The target was DNA-directed RNA polymerases I, II, and III subunit RPABC2 from Oxymonadida, possibly a single domain of it.

Target sequence: MSTDNVDIVHKGDKKAQSNAKKKIRKEDRTTTPYLTKFERARLLGARALQLSMDAPPMVSTQGLHDPLLIAEKELEERKIPMIVRRFLPDGSYEDWELDELIVETFKEM

Starting nanobody (VHH), numbered sequentially: DVQLVESGGGSVQAGGSLRLSCAASGRTSSIYLAAWFRQAPGKEREFVVAISWKSGSPSYADSVKGRFTISVDNAKDTVYLQMNSLKPEDTAVYYCAAQSAGYGGESSATYWGLGTQVTVSS

Co-folded model of the target and the binder:
Amino acid sequence: MSTDNVDIVHKGDKKAQSNAKKKIRKEDRTTTPYLTKFERARLLGARALQLSMDAPPMVSTQGLHDPLLIAEKELEERKIPMIVRRFLPDGSYEDWELDELIVETFKEM
Amino acid sequence: DVQLVESGGGSVQAGGSLRLSCAASGRTSSIYLAAWFRQAPGKEREFVVAISWKSGSPSYADSVKGRFTISVDNAKDTVYLQMNSLKPEDTAVYYCAAQSAGYGGESSATYWGLGTQVTVSS
Repeated sequence: MSTDNVDIVHKGDKKAQSNAKKKIRKEDRTTTPYLTKFERARLLGARALQLSMDAPPMVSTQGLHDPLLIAEKELEERKIPMIVRRFLPDGSYEDWELDELIVETFKEM
Repeated sequence: DVQLVESGGGSVQAGGSLRLSCAASGRTSSIYLAAWFRQAPGKEREFVVAISWKSGSPSYADSVKGRFTISVDNAKDTVYLQMNSLKPEDTAVYYCAAQSAGYGGESSATYWGLGTQVTVSS
């Protein structure tokens, strides 16, 4: 998957802008099941911006004020209300919810 | 604090079926995702399938799509992998894995089972 073909979509927004291109069914997805480092950065950046504009945190902030640190805590708790949208070369796309993505590789065997 | 125990492995002829189970125990309330990986002798471990613990939404590697089906039974904290139309190239040790969300200052973590052997003979 390409780092320049990823969009971050707020969970709960109407998906009407997901237009005549084909949304791939969840069972038919073919891209990596891992949250990539680029996607992680995009997700955290987008969420931190929302938090800086007074979006309510989804976690206890415990004295944290920095929107990025709050977003990182949200990611750790899997509470970020956003979806990773991956576009394929043919214009179709896959939507990946955070609880469907493996965060960090499974490298300890 | 999460333990994963696989079962259901064994030997079958090509075209046959097996059903693997992965029972989770311990602090299972924080699990958000389970997965199966496999490793054949002399090969790198490869992703087979994952499932969202709460929603049941799956993702499959291309090589198993249409033949394998994953499901989760949250009441039993157990993940199942139904393997149909088995091929000799499916021969591997199959490992269950789970990821937990962080909570209360605890970090997310990855847990692995010990694996179960699947052998498909032609």

All structures and binding outcomes below were predicted from models of the complex, and none was measured.

## Round 1: S57T and S108F

Binder Ser57, in CDR2, lay against target Glu100 and hydrogen-bonded to it, while Ser108, in CDR3, made a backbone hydrogen bond to target Glu76. In the S57T/S108F variant, the predicted interaction was greatly weakened. The complex could not be modelled reliably. Added bulk, especially the phenyl ring, may have crowded these polar contacts, but the mutations were not separated. The starting design remained the parent.

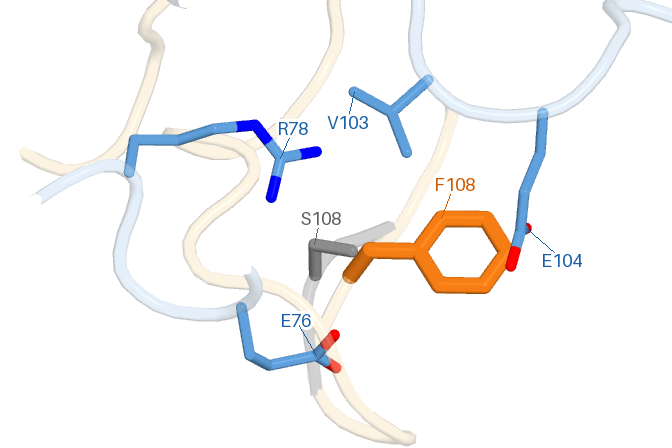
S108F laid onto the parent's pose near target Glu76 and Arg78, with the old side chain gray, the new one orange and target residues blue. Dashes in these pictures mark polar contacts in a single prediction; only those that persist from model to model count as bonds in the text.

## Round 2: G102D

Gly102, in the binder's CDR3, shared a backbone-to-backbone hydrogen bond with target Glu76. G102D was predicted to be a large loss for binding and was discarded. No dependable binding mode emerged. Glycine lets two backbones approach closely, and aspartate probably hindered this while bringing negative charge toward a glutamate.

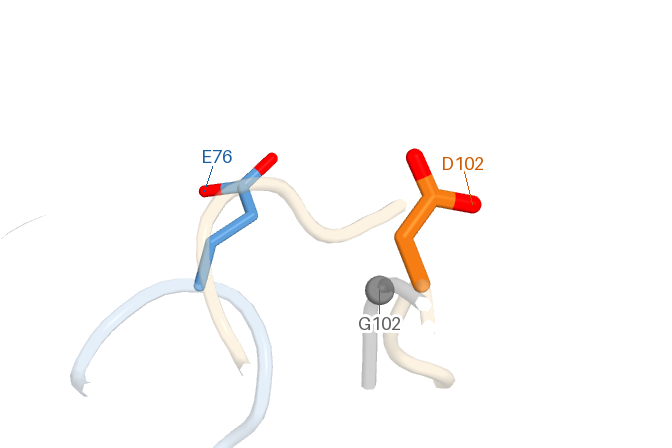
G102D laid onto the parent's pose beside target Glu76.

## Round 3: L33K

Binder Leu33, in CDR1, rested against target Glu100, Leu101 and Ile102. Compared with the parent, the binder carrying L33K showed a large loss of predicted affinity and was dropped. Its placement was uncertain. Despite the nearby glutamate, this partly hydrophobic patch probably suited leucine better than a charged side chain that is costly to bury.

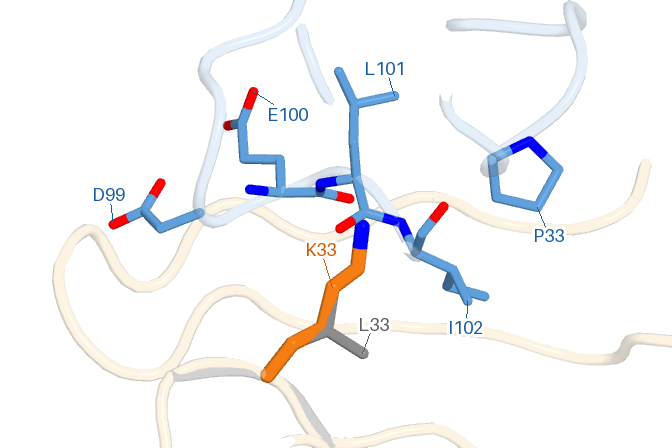
L33K laid onto the parent's pose near target Glu100, Leu101 and Ile102.

## Round 4: Q99N and G104K

In the binder's CDR3, Gln99 contacted target Ile102 and Phe106 and hydrogen-bonded to the backbone of Val103, whereas Gly104 had no consistent partner. As a variant of the parent, Q99N/G104K was predicted to be a much weaker binder and was not kept. No trustworthy arrangement was found. The shorter asparagine may have failed to reach the target backbone, or replacing glycine may have reshaped the loop.

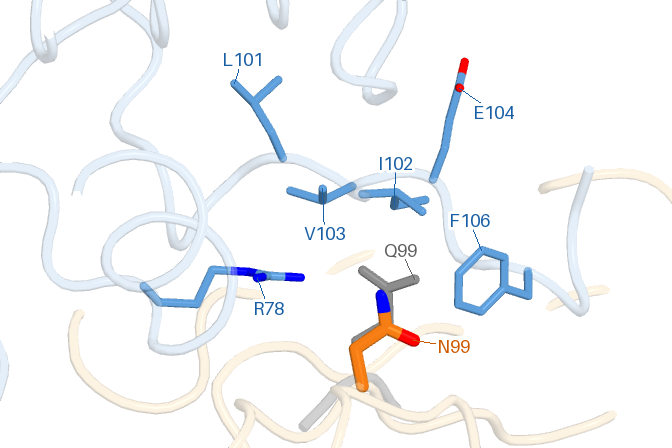
Q99N with target Ile102, Val103 and Phe106.

## Round 5: Y103R and S107H

Binder Tyr103 and Ser107, both in CDR3, only grazed target Glu77 and Glu76, respectively. With Y103R and S107H in place, predicted binding rose, and this variant became the parent. Arg103 hydrogen-bonded to the backbone of target Glu77, although it came near the like-charged Lys79, and His107 hydrogen-bonded to target Glu76. Turning marginal contacts into hydrogen bonds with this acidic pair plausibly helped, but neither mutation could be credited alone.

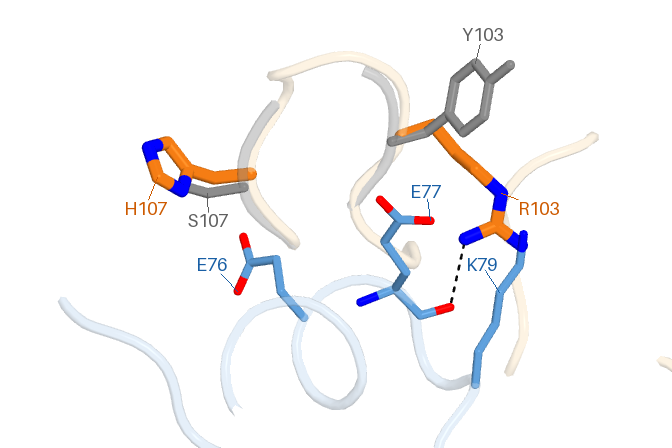
Y103R and S107H with target Glu76, Glu77 and Lys79.

## Round 6: A101T and A109N

Within the binder's CDR3, Ala101 sat against target Glu77 and Arg78, and Ala109 brushed target Glu108. Judged against the parent, A101T/A109N conferred diminished binding in the model and was set aside. Thr101 kept both neighbours, Asn109 made no lasting contact, and binder His107 lost its hydrogen bond to target Glu76. Either larger side chain may have shifted the loop enough to break that bond.

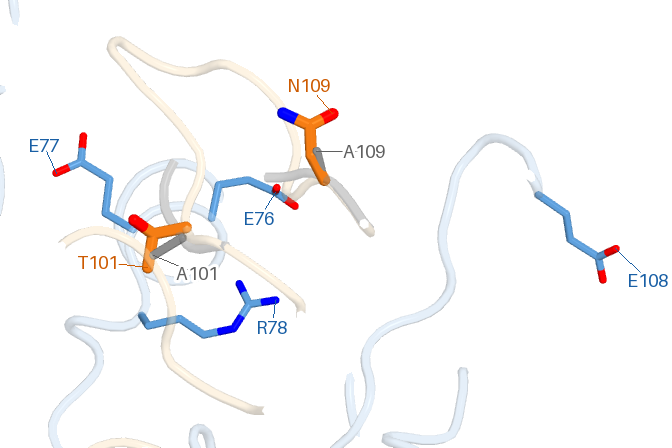
A101T and A109N with target Glu76, Glu77, Arg78 and Glu108.

## Round 7: L33P and S108Y

Binder Leu33 covered target Glu100, Leu101 and Ile102. In the current parent, Ser108 hydrogen-bonded to target Arg78 in addition to its backbone bond to Glu76. In the L33P/S108Y variant, the modelled interaction was severely weakened, so the parent stood. The binder could not be placed with confidence. Proline may have distorted CDR1 and surrendered leucine's contacts, while tyrosine may have been too large for the serine site.

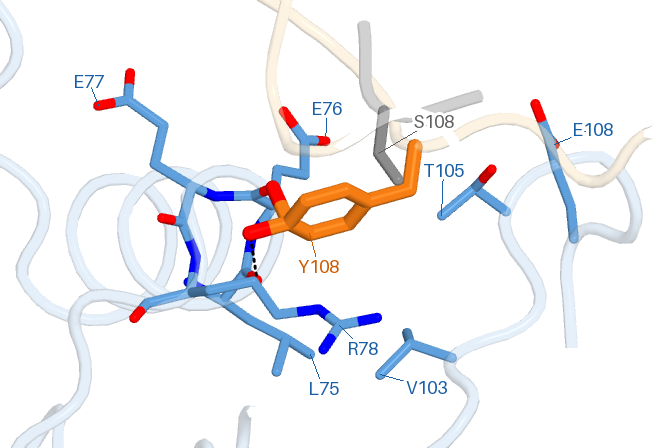
S108Y with target Glu76, Glu77 and Arg78.

## Round 8: Y32Q and S57K

Binder Tyr32, in CDR1, lay against target Arg78 and Asp99 and hydrogen-bonded to the former. Binder Ser57 touched target Glu100 and, in this parent, hydrogen-bonded to both it and Arg29. Y32Q/S57K amounted to a major predicted loss for binding and was rejected. The model gave no reliable complex. Glutamine lacks tyrosine's broad ring, and lysine could have been repelled by target Arg29, so either might have been responsible.

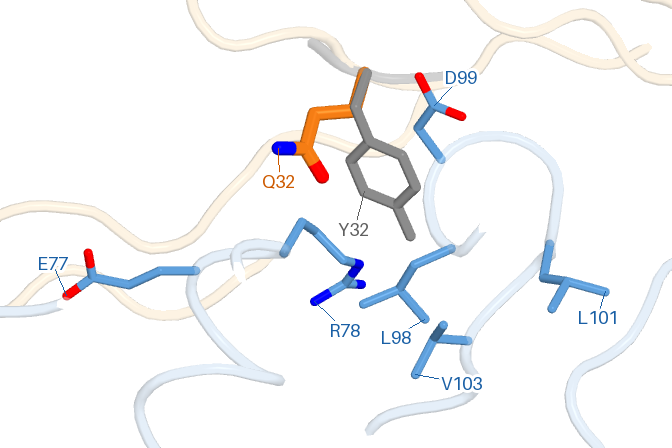
Y32Q laid onto the parent's pose near target Arg78, Asp99 and Leu101.

## Round 9: T110L

Thr110, in the binder's CDR3, had no persistent contact with the target in this parent. The binder carrying T110L showed a gain in predicted affinity and became the new parent. Leu110 made no persistent contact either. Elsewhere, binder Tyr32 gained a hydrogen bond to the backbone of target Leu101, and framework Phe37 lost contact with target Tyr34. Direct contacts did not explain the gain, which may have come from a change in how CDR3 settled.

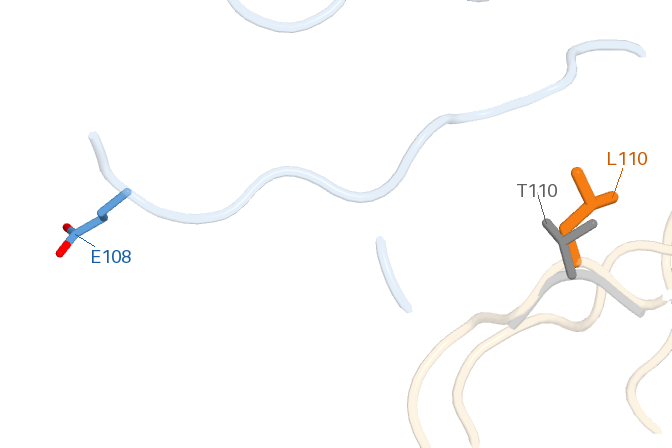
T110L with target Glu108.

## Round 10: S108N

Binder Ser108 made a backbone hydrogen bond to target Glu76 and another hydrogen bond to Arg78. As a variant of the parent, S108N was a weaker binder by prediction and was not retained. Asn108 kept the first bond but lost the second. Binder Tyr32 also lost its bond to the target Leu101 backbone, while Phe37 regained contact with target Tyr34. Even a modestly larger polar group seemed to fit less well than serine's hydroxyl.

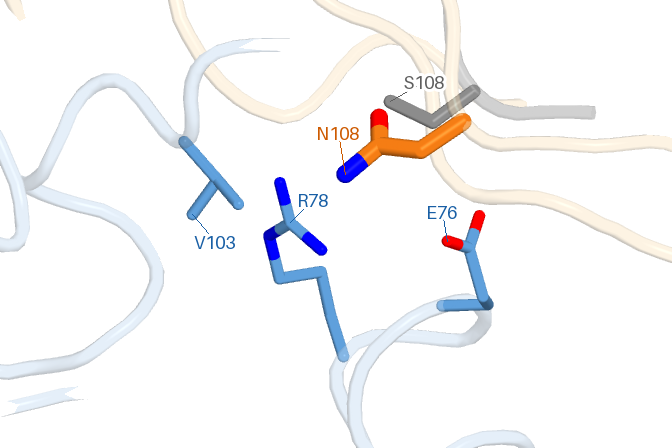
S108N with target Glu76, Arg78 and Val103.

## Round 11: R103K

Binder Arg103 hydrogen-bonded to the backbone of target Glu77 and lay close to Lys79. With R103K in place, predicted binding stayed about level, and the parent kept its arginine. Lys103 had no regular partner, and binder Phe37 again touched target Tyr34. The arginine's hydrogen bond thus appeared dispensable, perhaps because repulsion from target Lys79 offset it.

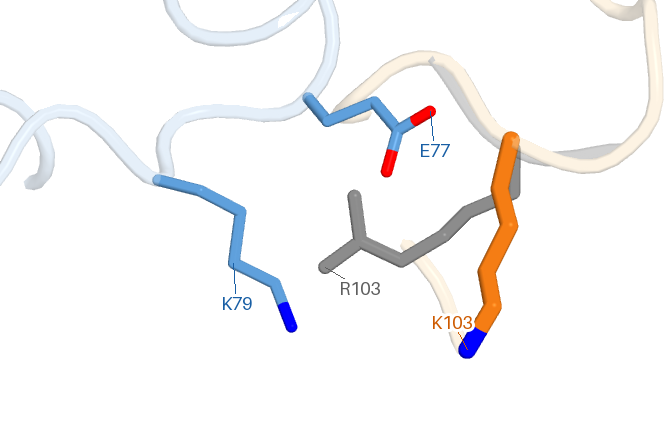
R103K with target Glu77 and Lys79.

## Round 12: G102D

G102D was tried again in the current parent, where binder Gly102 still formed its backbone hydrogen bond with target Glu76. Judged against that parent, it conferred sharply diminished predicted binding and was discarded. As in round 2, the binding mode was unresolved, suggesting that the intervening CDR3 mutations had not made room for an acidic side chain here.

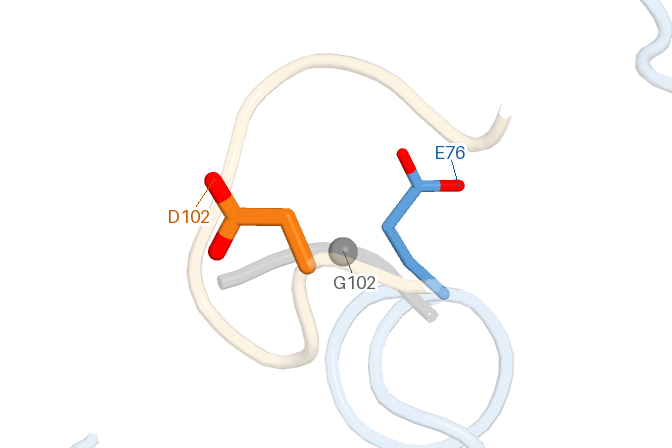
G102D laid onto the current parent's pose next to target Glu76.

## Round 13: L33D

Binder Leu33 still rested on target Glu100, Leu101 and Ile102. In the L33D variant, the computed interaction was greatly weakened, and leucine was retained. The binder adopted a different pose, with Asp33 hydrogen-bonding to target Tyr34 and touching Phe106. Since charges of both signs had fared poorly here, loss of hydrophobic contact was the likeliest common cause.

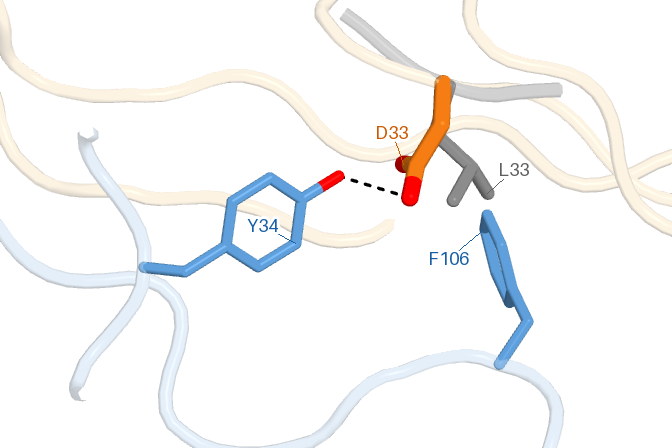
L33D with target Tyr34 and Phe106, the parent being laid onto the new pose.

## Round 14: G102T

Binder Gly102 met target Glu76 backbone to backbone. G102T was a predicted loss for binding and was not adopted. Thr102 lacked that hydrogen bond, binder Ala101 left target Glu77 and Arg78, and binder Tyr32 lost its bond to the target Leu101 backbone. New contacts, from binder Gln99 to target Ile102, Ser108 to target Glu76 and Phe37 to target Tyr34, did not compensate. Even a neutral side chain seemed to displace the loop, and aspartate's charge may explain its heavier penalty.

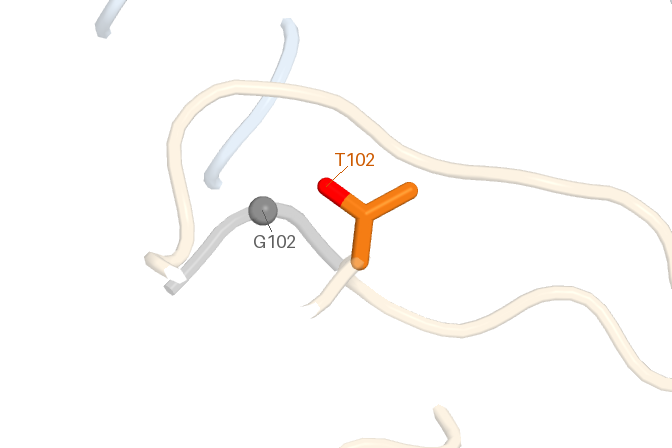
G102T with the parent laid onto the new pose and no target residue near enough to be drawn.

## Round 15: S57R and P58A

In the binder's CDR2, Ser57 touched and hydrogen-bonded to target Glu100, and Pro58 made a backbone hydrogen bond to target Arg29. Relative to the parent, the binder carrying S57R/P58A showed a large loss of predicted affinity and was dropped. Arg57 formed a salt bridge with target Glu97 and lay against Glu100 and the like-charged Lys26, while Ala58 only skimmed target Arg29. Both original hydrogen bonds were gone, as was that of binder His107 to target Glu76, although Ser108 gained one to this glutamate. These losses and the charge repulsion probably outweighed the salt bridge.

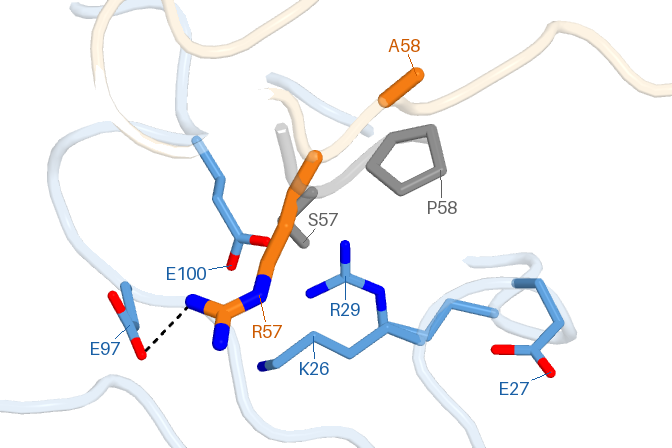
S57R and P58A with target Lys26, Arg29, Glu97 and Glu100.

## Round 16: S108D

Binder Ser108 linked target Glu76 and Arg78 through hydrogen bonds. As a variant of the parent, S108D was expected to be a far weaker binder and was rejected. No credible complex was obtained. Aspartate might have paired with target Arg78, but its extra size and repulsion from target Glu76 and Glu77 probably dominated.

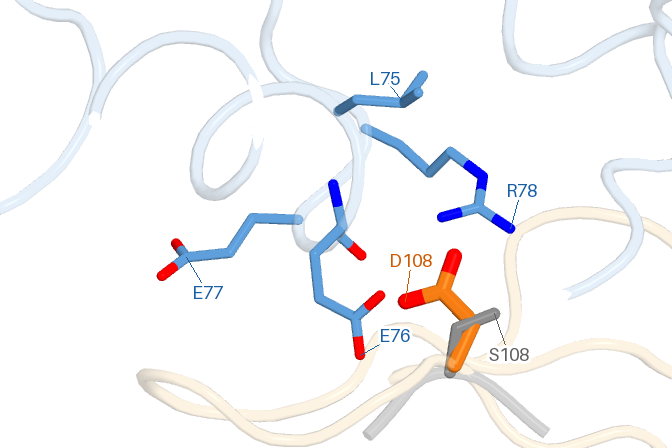
S108D laid onto the parent's pose near target Glu76, Glu77 and Arg78.

## Round 17: S59G and S108N

Binder Ser59, in CDR2, leaned on target Trp96, and Ser108 bonded to target Glu76 and Arg78. With S59G and S108N in place, predicted binding fell steeply, leaving the parent unchanged. Gly59 lost the tryptophan contact. Asn108 touched target Glu76 and Thr105 and bonded to Arg78, but lacked the backbone bond to Glu76. Because S108N alone had cost less, removing the Ser59 side chain probably added to the penalty.

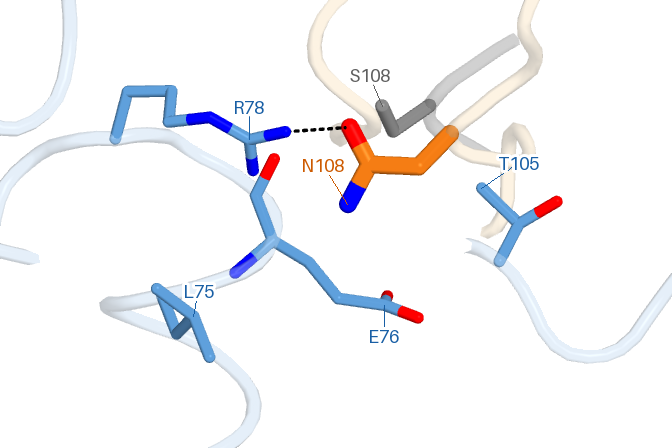
S108N with target Glu76, Arg78 and Thr105.

## Round 18: S59Y

Binder Ser59 had target Trp96 as its only partner. Judged against the parent, S59Y conferred diminished predicted binding and was set aside. Tyr59 contacted target Arg29, Thr30, Pro33 and Trp96 and hydrogen-bonded to the backbones of Thr30 and Thr31. However, binder Ser52 lost its hydrogen bond and contact with target Asp99, and binder Tyr32 lost its bond to the target Leu101 backbone. The ring apparently gained local contacts by easing its neighbours away from theirs.

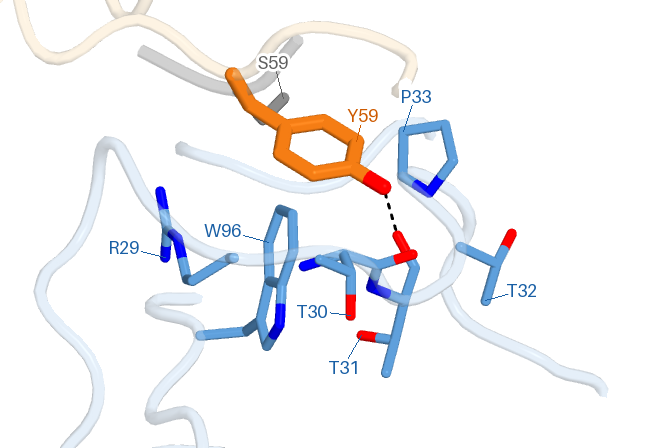
S59Y with target Arg29, Thr30, Thr31, Pro33 and Trp96.

## Round 19: L33T and S108E

Binder Leu33 lay across target Glu100, Leu101 and Ile102, while Ser108 bonded to target Glu76 and Arg78. In the L33T/S108E variant, the predicted interaction was greatly weakened, and the parent was kept. The binder's position could not be established. Threonine offered less hydrophobic surface and glutamate brought bulk and negative charge toward target Glu76, so both may have contributed.

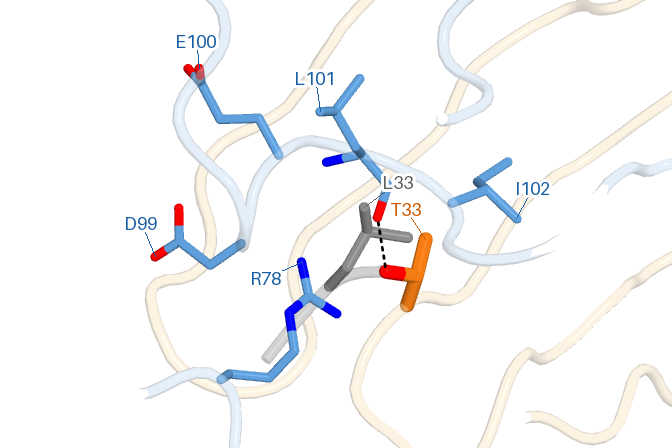
L33T with target Glu100, Leu101 and Ile102.

## What the predictions favored

The best design, from round 9, carried Y103R, S107H and T110L. It was predicted to bind better than the starting nanobody, with an interface modelled at moderate confidence.

Final sequence: DVQLVESGGGSVQAGGSLRLSCAASGRTSSIYLAAWFRQAPGKEREFVVAISWKSGSPSYADSVKGRFTISVDNAKDTVYLQMNSLKPEDTAVYYCAAQSAGRGGEHSALYWGLGTQVTVSS

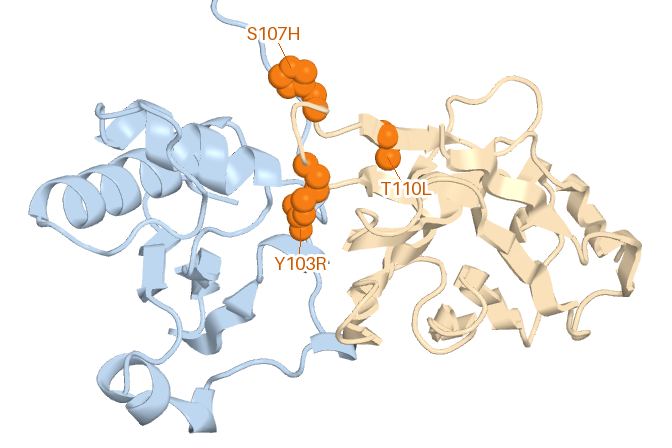
The final complex, with the target pale blue, the binder pale orange and side chains that differ from the start as orange spheres.

Against the target stretch from Asp99 to Ile102, the predictions favored a hydrophobic leucine at binder position 33, with Tyr32 alongside reaching target Arg78. Framework Phe37 and Phe47 also contacted target Ile102, and binder Gln99 bonded to the target Val103 backbone. In CDR2, small serines at 52, 57 and 59 met target Asp99, Glu100 and Trp96, and Pro58 held target Arg29 through a backbone bond. Positions 32, 57, 58 and 99 were changed only in pairs, and 37, 47 and 52 not at all, so their individual requirements remained uncertain.

Against target Glu76 to Arg78, the predictions favored a closely fitting CDR3, with glycine at 102, serine at 108 and, less certainly, alanine at 101. Gains came where the parent made little contact: arginine at 103 together with histidine at 107, and leucine at 110. Lysine served about as well at 103. The predictions argued against charge at binder position 33, the side chains tried at 102 and 108 (acidic ones included), and bulk at 59 that added contacts at the expense of existing hydrogen bonds.